# Reading the interface between a minibinder and a Dabb family protein

The target is a Dabb family protein from Bacillota, and the binder is a helical minibinder of 89 residues. All structures and binding outcomes here are computed rather than measured.

Target sequence: MKIESEVTMTHIVFFKLKESTPENQDQLAAILNKMQGKIDLVHEMEVGKDFLHSDRSFDVALIVRLDKENLDAYQNNALHCACKKEFAPLVDYSKTVDFE

Starting binder: SSSAAVMNLLMGLTKGDLAVLGSFMASKYPSKVKDEIDATGDELLATNDPKEQARLMRKLRNLVMQIVKENGLSADEVEADIEKVKNLH

Co-folded model of the target and the binder:
């Protein structure tokens, strides 16, 4: 059992904006939603904006489900990279979790 | 010397990371080439032709070097920007 081509994974990203404002949350979410339904190897995508705004909150979450073997292809996907070009100036940092 | 060190860093990037880096740096630093960097990155990401990819990657690295020279950036500063871009998902 050496290849996990049928294994679905979940890729979660939490974004912290340089300026955590509702307007910047909207902008980041809009950029991420350009990928919605447009990347064939992605099974599901959800974008959520944080409403709690606590000291421990991030600002936007991205949840992607795909086959584990396709993670590199997703990372290098042209639309994904184009979205990264757009949002990189807005984001302070992000954190990820990847699980089966 | 400094330019050679920066070029070595750029030569190690994937087309995706280079395109993101170009636009990131053109937004972060004063630049005369922002529109050209953004357009070149878009063309690079859109083509599947290996010859065009190589040409566009070379062009984009040269445009990034122009930002570096215009702003007096060190290799350490460029490496920090690269790490930031690579850590975005």

In the starting design, binder helices 2 and 3 lie against a helical stretch of the target. Binder V20 rests on target K84 and K85, S23 on K85, F24 on A88, and L45 on C81. Target K85 also forms a salt bridge with binder D42 and a hydrogen bond involving backbone with binder D38.

The binder's C-terminal end reaches toward the target's strands. Binder K84 and N87 make backbone-mediated hydrogen bonds with target D92 and S94, respectively. Binder L88 lies against target A88 and V91, and binder H89 against target V13 and T96.

Each trial makes substitutions in the current lead, the best design so far, and is compared with it. The starting design is the first lead.

## Helices 2 and 3 and the tail

Would one expect D38K with H89D to bind less well than the current lead? Yes, weaker binding is predicted. Binder D38 hydrogen-bonds with target K85, whereas K38 only grazes it and brings a like charge. In the tail, D89 keeps the backbone hydrogen bond with target H80 and the contact with V13, but trades T96 for H11. Either substitution could be responsible.

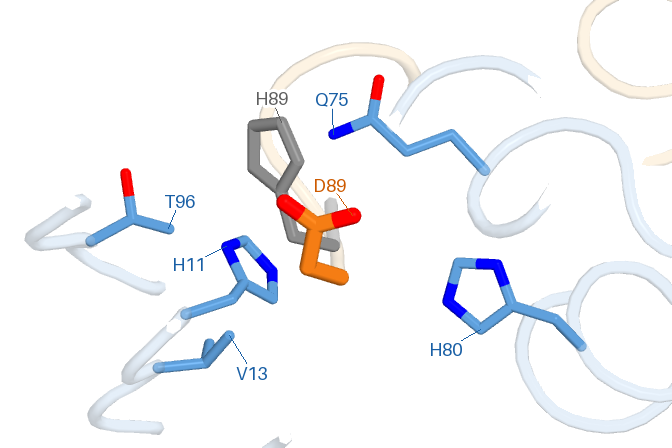
H89D is shown with target H11, V13, Q75, H80 and T96, with the old side chain gray, the new one orange and target residues blue. Only one of the repeated predictions is pictured each time, with dashes for its possible hydrogen bonds; only those that persist from model to model count as bonds in the text.

Is predicted binding lower or higher after A19Y, S23K and D42Q? Much lower, and the variant has no reliable placement on the target. All three binder positions originally meet target K85, A19 only lightly. Removing the acidic partner of that lysine while adding another lysine nearby is plausibly costly, and the tyrosine may add crowding.

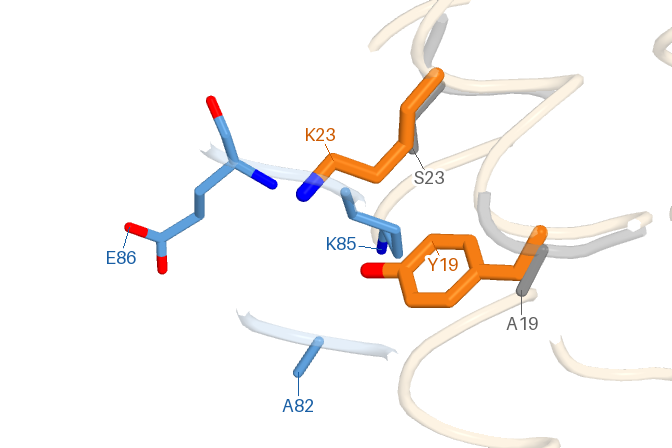
S23K and A19Y, laid onto the earlier design's pose, are shown with target A82, K85 and E86.

Are G16E, L45W and H89T together favourable or unfavourable for predicted binding? Strongly unfavourable. Binder G16 skims target C81 and L45 rests on it, so both substitutions add bulk around one small residue. Threonine also shortens the side chain that reaches target V13 and T96. The complex is too uncertain to show which matters.

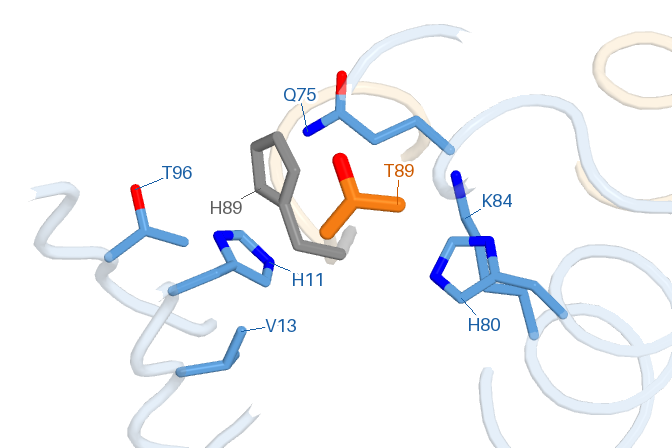
H89T is shown with target H11, V13, Q75, H80, K84 and T96.

Say we introduce F24L and L45M: is the prediction a gain, a loss or no real change? A loss, with no dependable binding arrangement. Both substitutions stay hydrophobic, but they reshape the side chains that cover target A88 and C81. This suggests that shape matters at one or both sites.

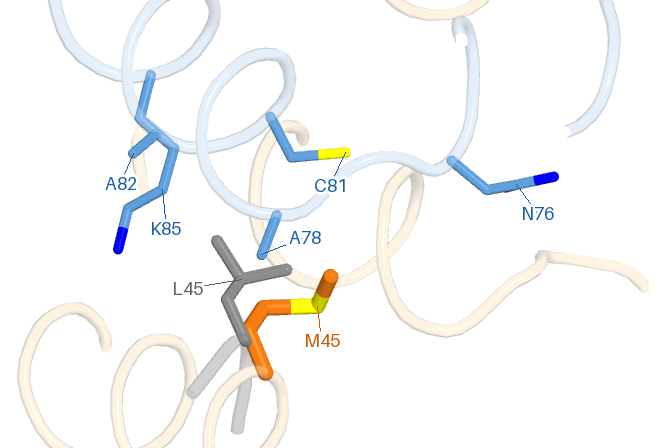
L45M is shown with target N76, A78, C81, A82 and K85.

True or false: D17N with A19K strengthens predicted binding? False; it becomes far weaker, and the binder's position is uncertain. In the lead, binder D17 and A19 just brush target K84 and K85, respectively. Removing a negative charge and adding a positive one beside two lysines probably makes the surfaces less compatible.

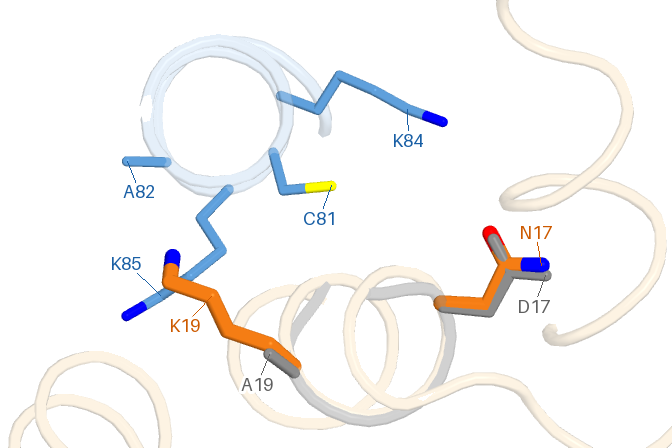
A19K and D17N, laid onto the earlier design's pose, are shown with target C81, A82, K84 and K85.

Which direction does predicted binding move with D42Y and L45Y? Sharply downward, with no trustworthy model of the contacts. Tyrosine cannot replace the salt bridge from binder D42 to target K85, and a second large ring may fit poorly where binder L45 meets target C81.

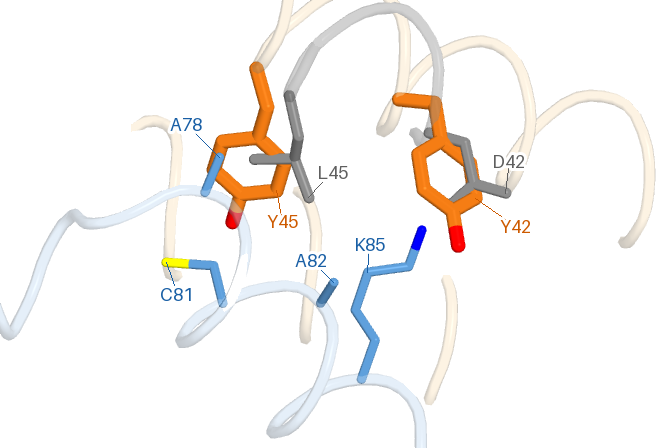
L45Y and D42Y are shown with target A78, C81, A82 and K85.

Would one expect V20R with L88V to bind less well than the current lead? Yes, far weaker binding is predicted, and the docking is unresolved. Arginine puts positive charge where binder V20 lies against target K84 and K85. Valine has less reach than the leucine that touches target A88 and V91. Repulsion and lost packing are both reasonable explanations.

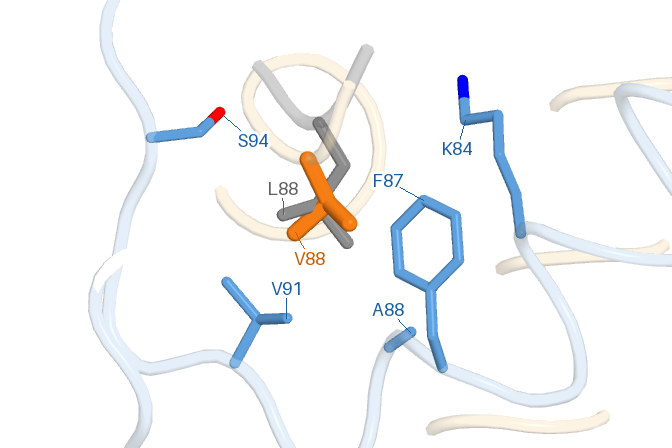
L88V, laid onto the earlier design's pose, is shown with target K84, F87, A88, V91 and S94.

## The C-terminal end and the helices behind it

Is predicted binding lower or higher after M11K and H89N? Neither; it is essentially the same, so the starting design remains the lead. Binder position 11 makes no lasting contact with either side chain. N89 gives up histidine's contacts with target V13, T96 and H80, but hydrogen-bonds with Q75 and, through backbone, with H11. Binder L88 loses its backbone hydrogen bond with target K84. The gains and losses appear to balance.

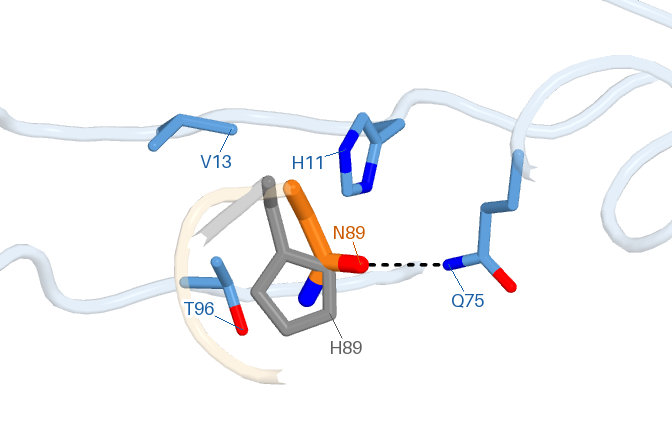
H89N is shown with target H11, V13, Q75 and T96.

Are F24K, K84Q and N87H together favourable or unfavourable for predicted binding? Unfavourable. Binder K24 no longer covers target A88 and sits near the like charge of target K18. Binder Q84 escapes the original lysine's closeness to that same K18, but loses the hydrogen bond to the target D92 backbone. Binder H87 keeps the backbone bond with target S94. A new hydrogen bond from binder S23 to target K85 apparently does not compensate.

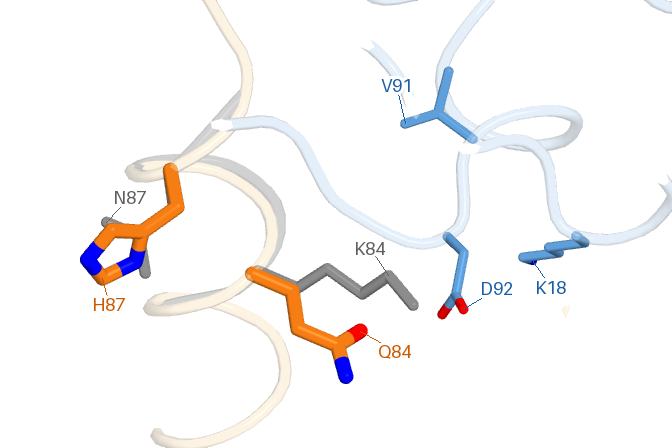
K84Q and N87H are shown with target K18, V91 and D92.

Say we introduce L88M and H89F: is the prediction a gain, a loss or no real change? A gain, and this variant becomes the current lead. Binder M88 keeps leucine's contacts and adds target F87. Binder F89 leaves target V13 and T96 for a largely hydrophobic pocket lined by F15, L32, M35, L62, H80, K84 and F87. Its backbone hydrogen bonds are now with target H11 and S94 instead of H80, and binder V85 gains one with target K84. Burying a nonpolar ring is the likely main benefit, although the two substitutions are not tested apart.

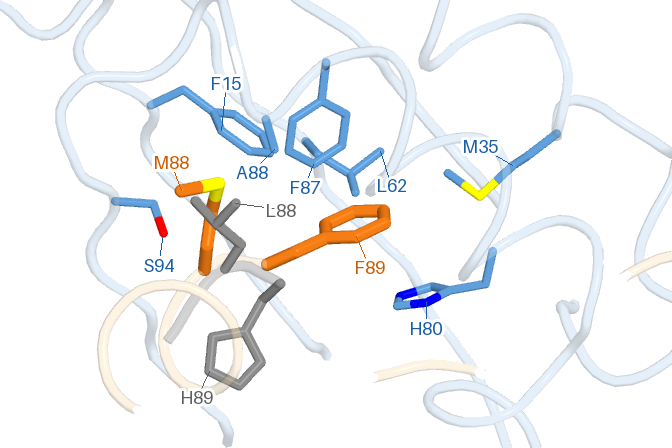
H89F and L88M are shown with target F15, M35, L62, H80, F87, A88 and S94.

True or false: F24L with D42P strengthens predicted binding? False; it falls steeply, and no convincing complex emerges. Proline removes the salt bridge to target K85 and may distort binder helix 3. Leucine again replaces the ring that lies on target A88.

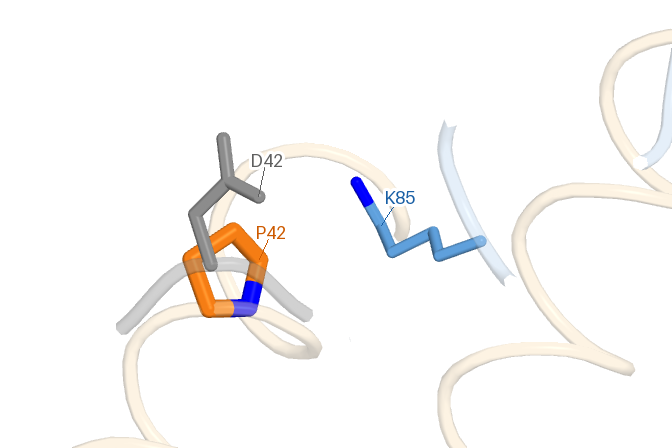
D42P is shown with target K85.

Which direction does predicted binding move with D42N and F89Y? Far downward. Binder N42 still hydrogen-bonds with target K85, but lacks the charge for a salt bridge. Binder Y89 gains contact with target V13 and a hydrogen bond with H80. However, it loses the packing against target L32, M35, L62 and K84, and the backbone bond with H11. Its hydroxyl may keep the ring out of the pocket's hydrophobic depths, though the lost charge could matter too.

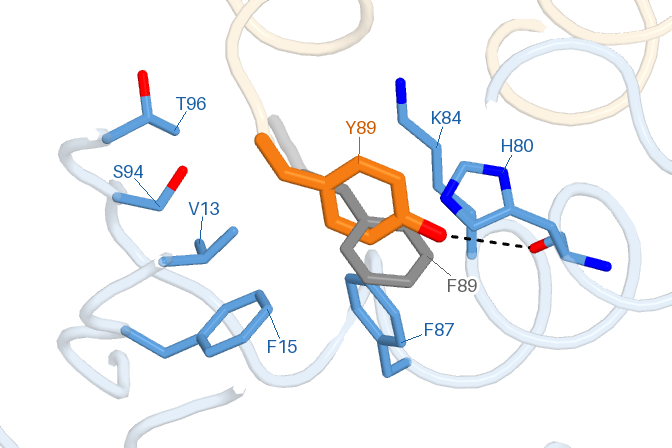
F89Y is shown with target V13, F15, H80, K84, F87, S94 and T96.

## The face around target K85 and A88

Would one expect M11G, F24Y and K28G together to bind less well than the current lead? No, better binding is predicted, and all three are carried forward. Binder Y24 lies on target A88 just as phenylalanine does, while binder positions 11 and 28 have no persistent target contact before or after. These contacts do not explain the improvement.

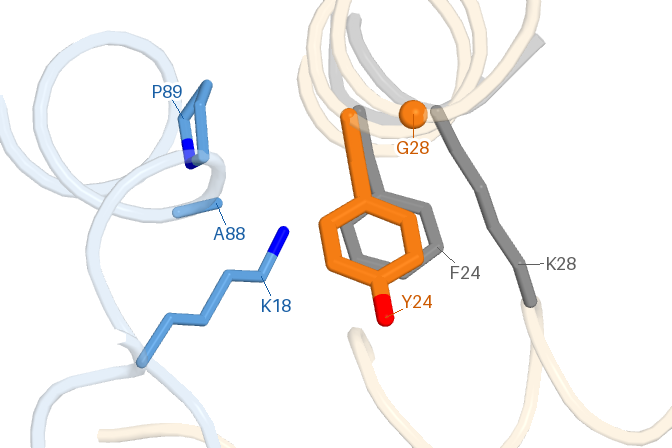
F24Y and K28G are shown with target K18, A88 and P89.

Is predicted binding lower or higher after S23A and D42E? Lower. In the current lead, binder S23 both touches and hydrogen-bonds with target K85, and alanine keeps only the touch. Binder E42 retains the negative charge but hardly reaches that lysine, so the salt bridge is lost. The longer side chain seems to put its charge in a less useful place.

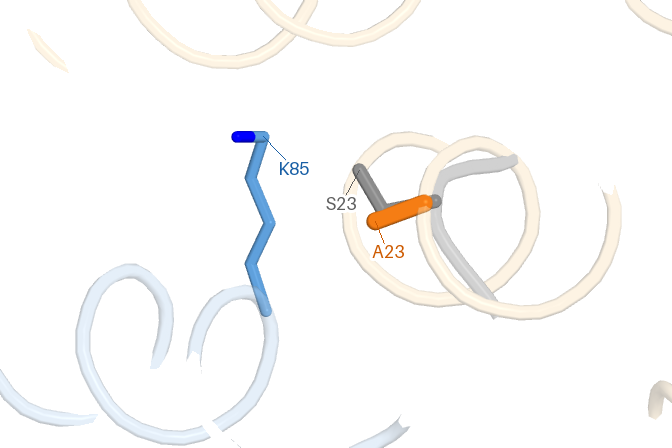
S23A is shown with target K85.

Are V20G, D38E and G41P together favourable or unfavourable for predicted binding? Strongly unfavourable. Glycine gives up valine's packing on target K84 and K85, leaving only glancing contacts. Binder E38 keeps the backbone bond with target K85, and P41 now presses on that lysine, but proline and glycine can both destabilize helices. Binder S23 shifts its hydrogen bond to the target K85 backbone. In the tail, M88 switches its backbone bond from target K84 to S94, and F89 loses its own with S94, suggesting that the disturbance spreads.

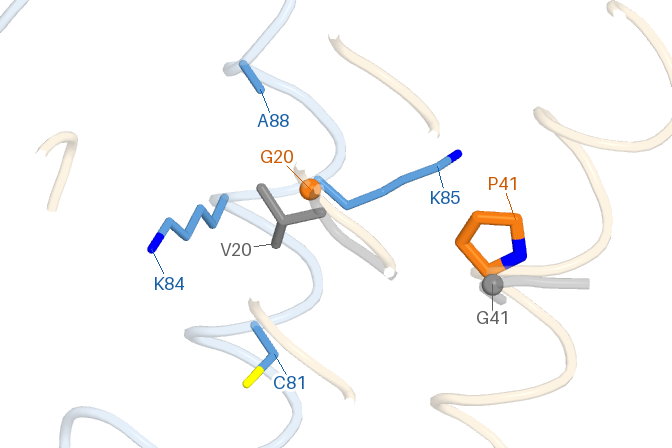
V20G and G41P are shown with target C81, K84, K85 and A88.

Say we introduce A19I and S23T: is the prediction a gain, a loss or no real change? A gain, and both enter the lead. Where alanine only brushes target K85, binder I19 nestles against C81 and K85. Binder T23 loses serine's hydrogen bond but stays against target K85 and adds P89. Broader nonpolar contact probably outweighs the lost bond, since a lysine's hydrocarbon stem is itself a packing surface.

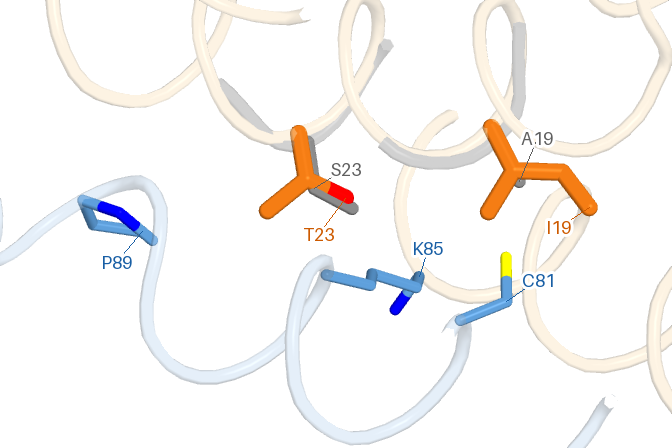
S23T and A19I are shown with target C81, K85 and P89.

## The whole interface

This last variant is the best overall. It carries M11G, A19I, S23T, F24Y, K28G, L88M and H89F, and is predicted to bind far better than the start, with a confidently modelled interface. In that model, binder S27 also touches target P89, binder L45 reaches target A82, and binder K84 forms a salt bridge with target D92.

Final binder: SSSAAVMNLLGGLTKGDLIVLGTYMASGYPSKVKDEIDATGDELLATNDPKEQARLMRKLRNLVMQIVKENGLSADEVEADIEKVKNMF

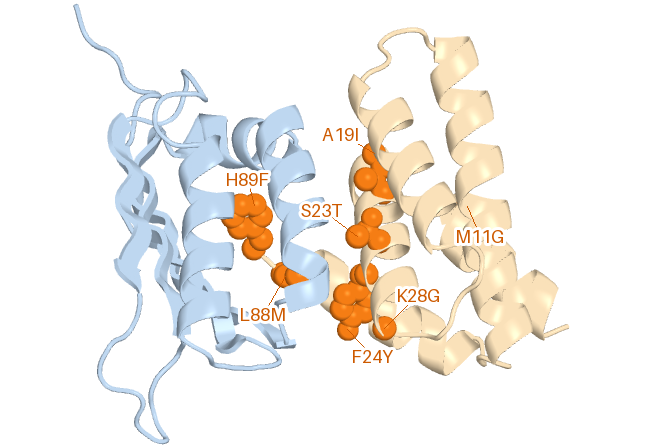
The final complex is shown with the target pale blue, the binder pale orange and side chains that differ from the start as orange spheres.

## What this target wants

Every trial combines substitutions, so preferences at single positions are inferences. In the binder's tail, the predictions favour phenylalanine at 89 to fill the pocket around target F15, L32, M35 and L62. Beside it they favour methionine at 88, against target F87, A88 and V91. Backbone hydrogen bonds and the pairing of binder K84 with target D92 help hold this end in place.

On the binder's helices, they favour uncharged, branched side chains around target C81, K84, K85 and P89: I19, V20, T23 and L45. An aromatic ring at binder 24 suits target A88. Aspartate at binder 42 supplies the salt bridge to target K85, with binder D38 in support, and every variant that replaces D42 has weaker predicted binding.

The predictions argue against new positive charges facing the target's lysines, large rings at binder 45, proline in helix 3, glycine at binder 20, and a hydroxyl on the ring that enters the pocket.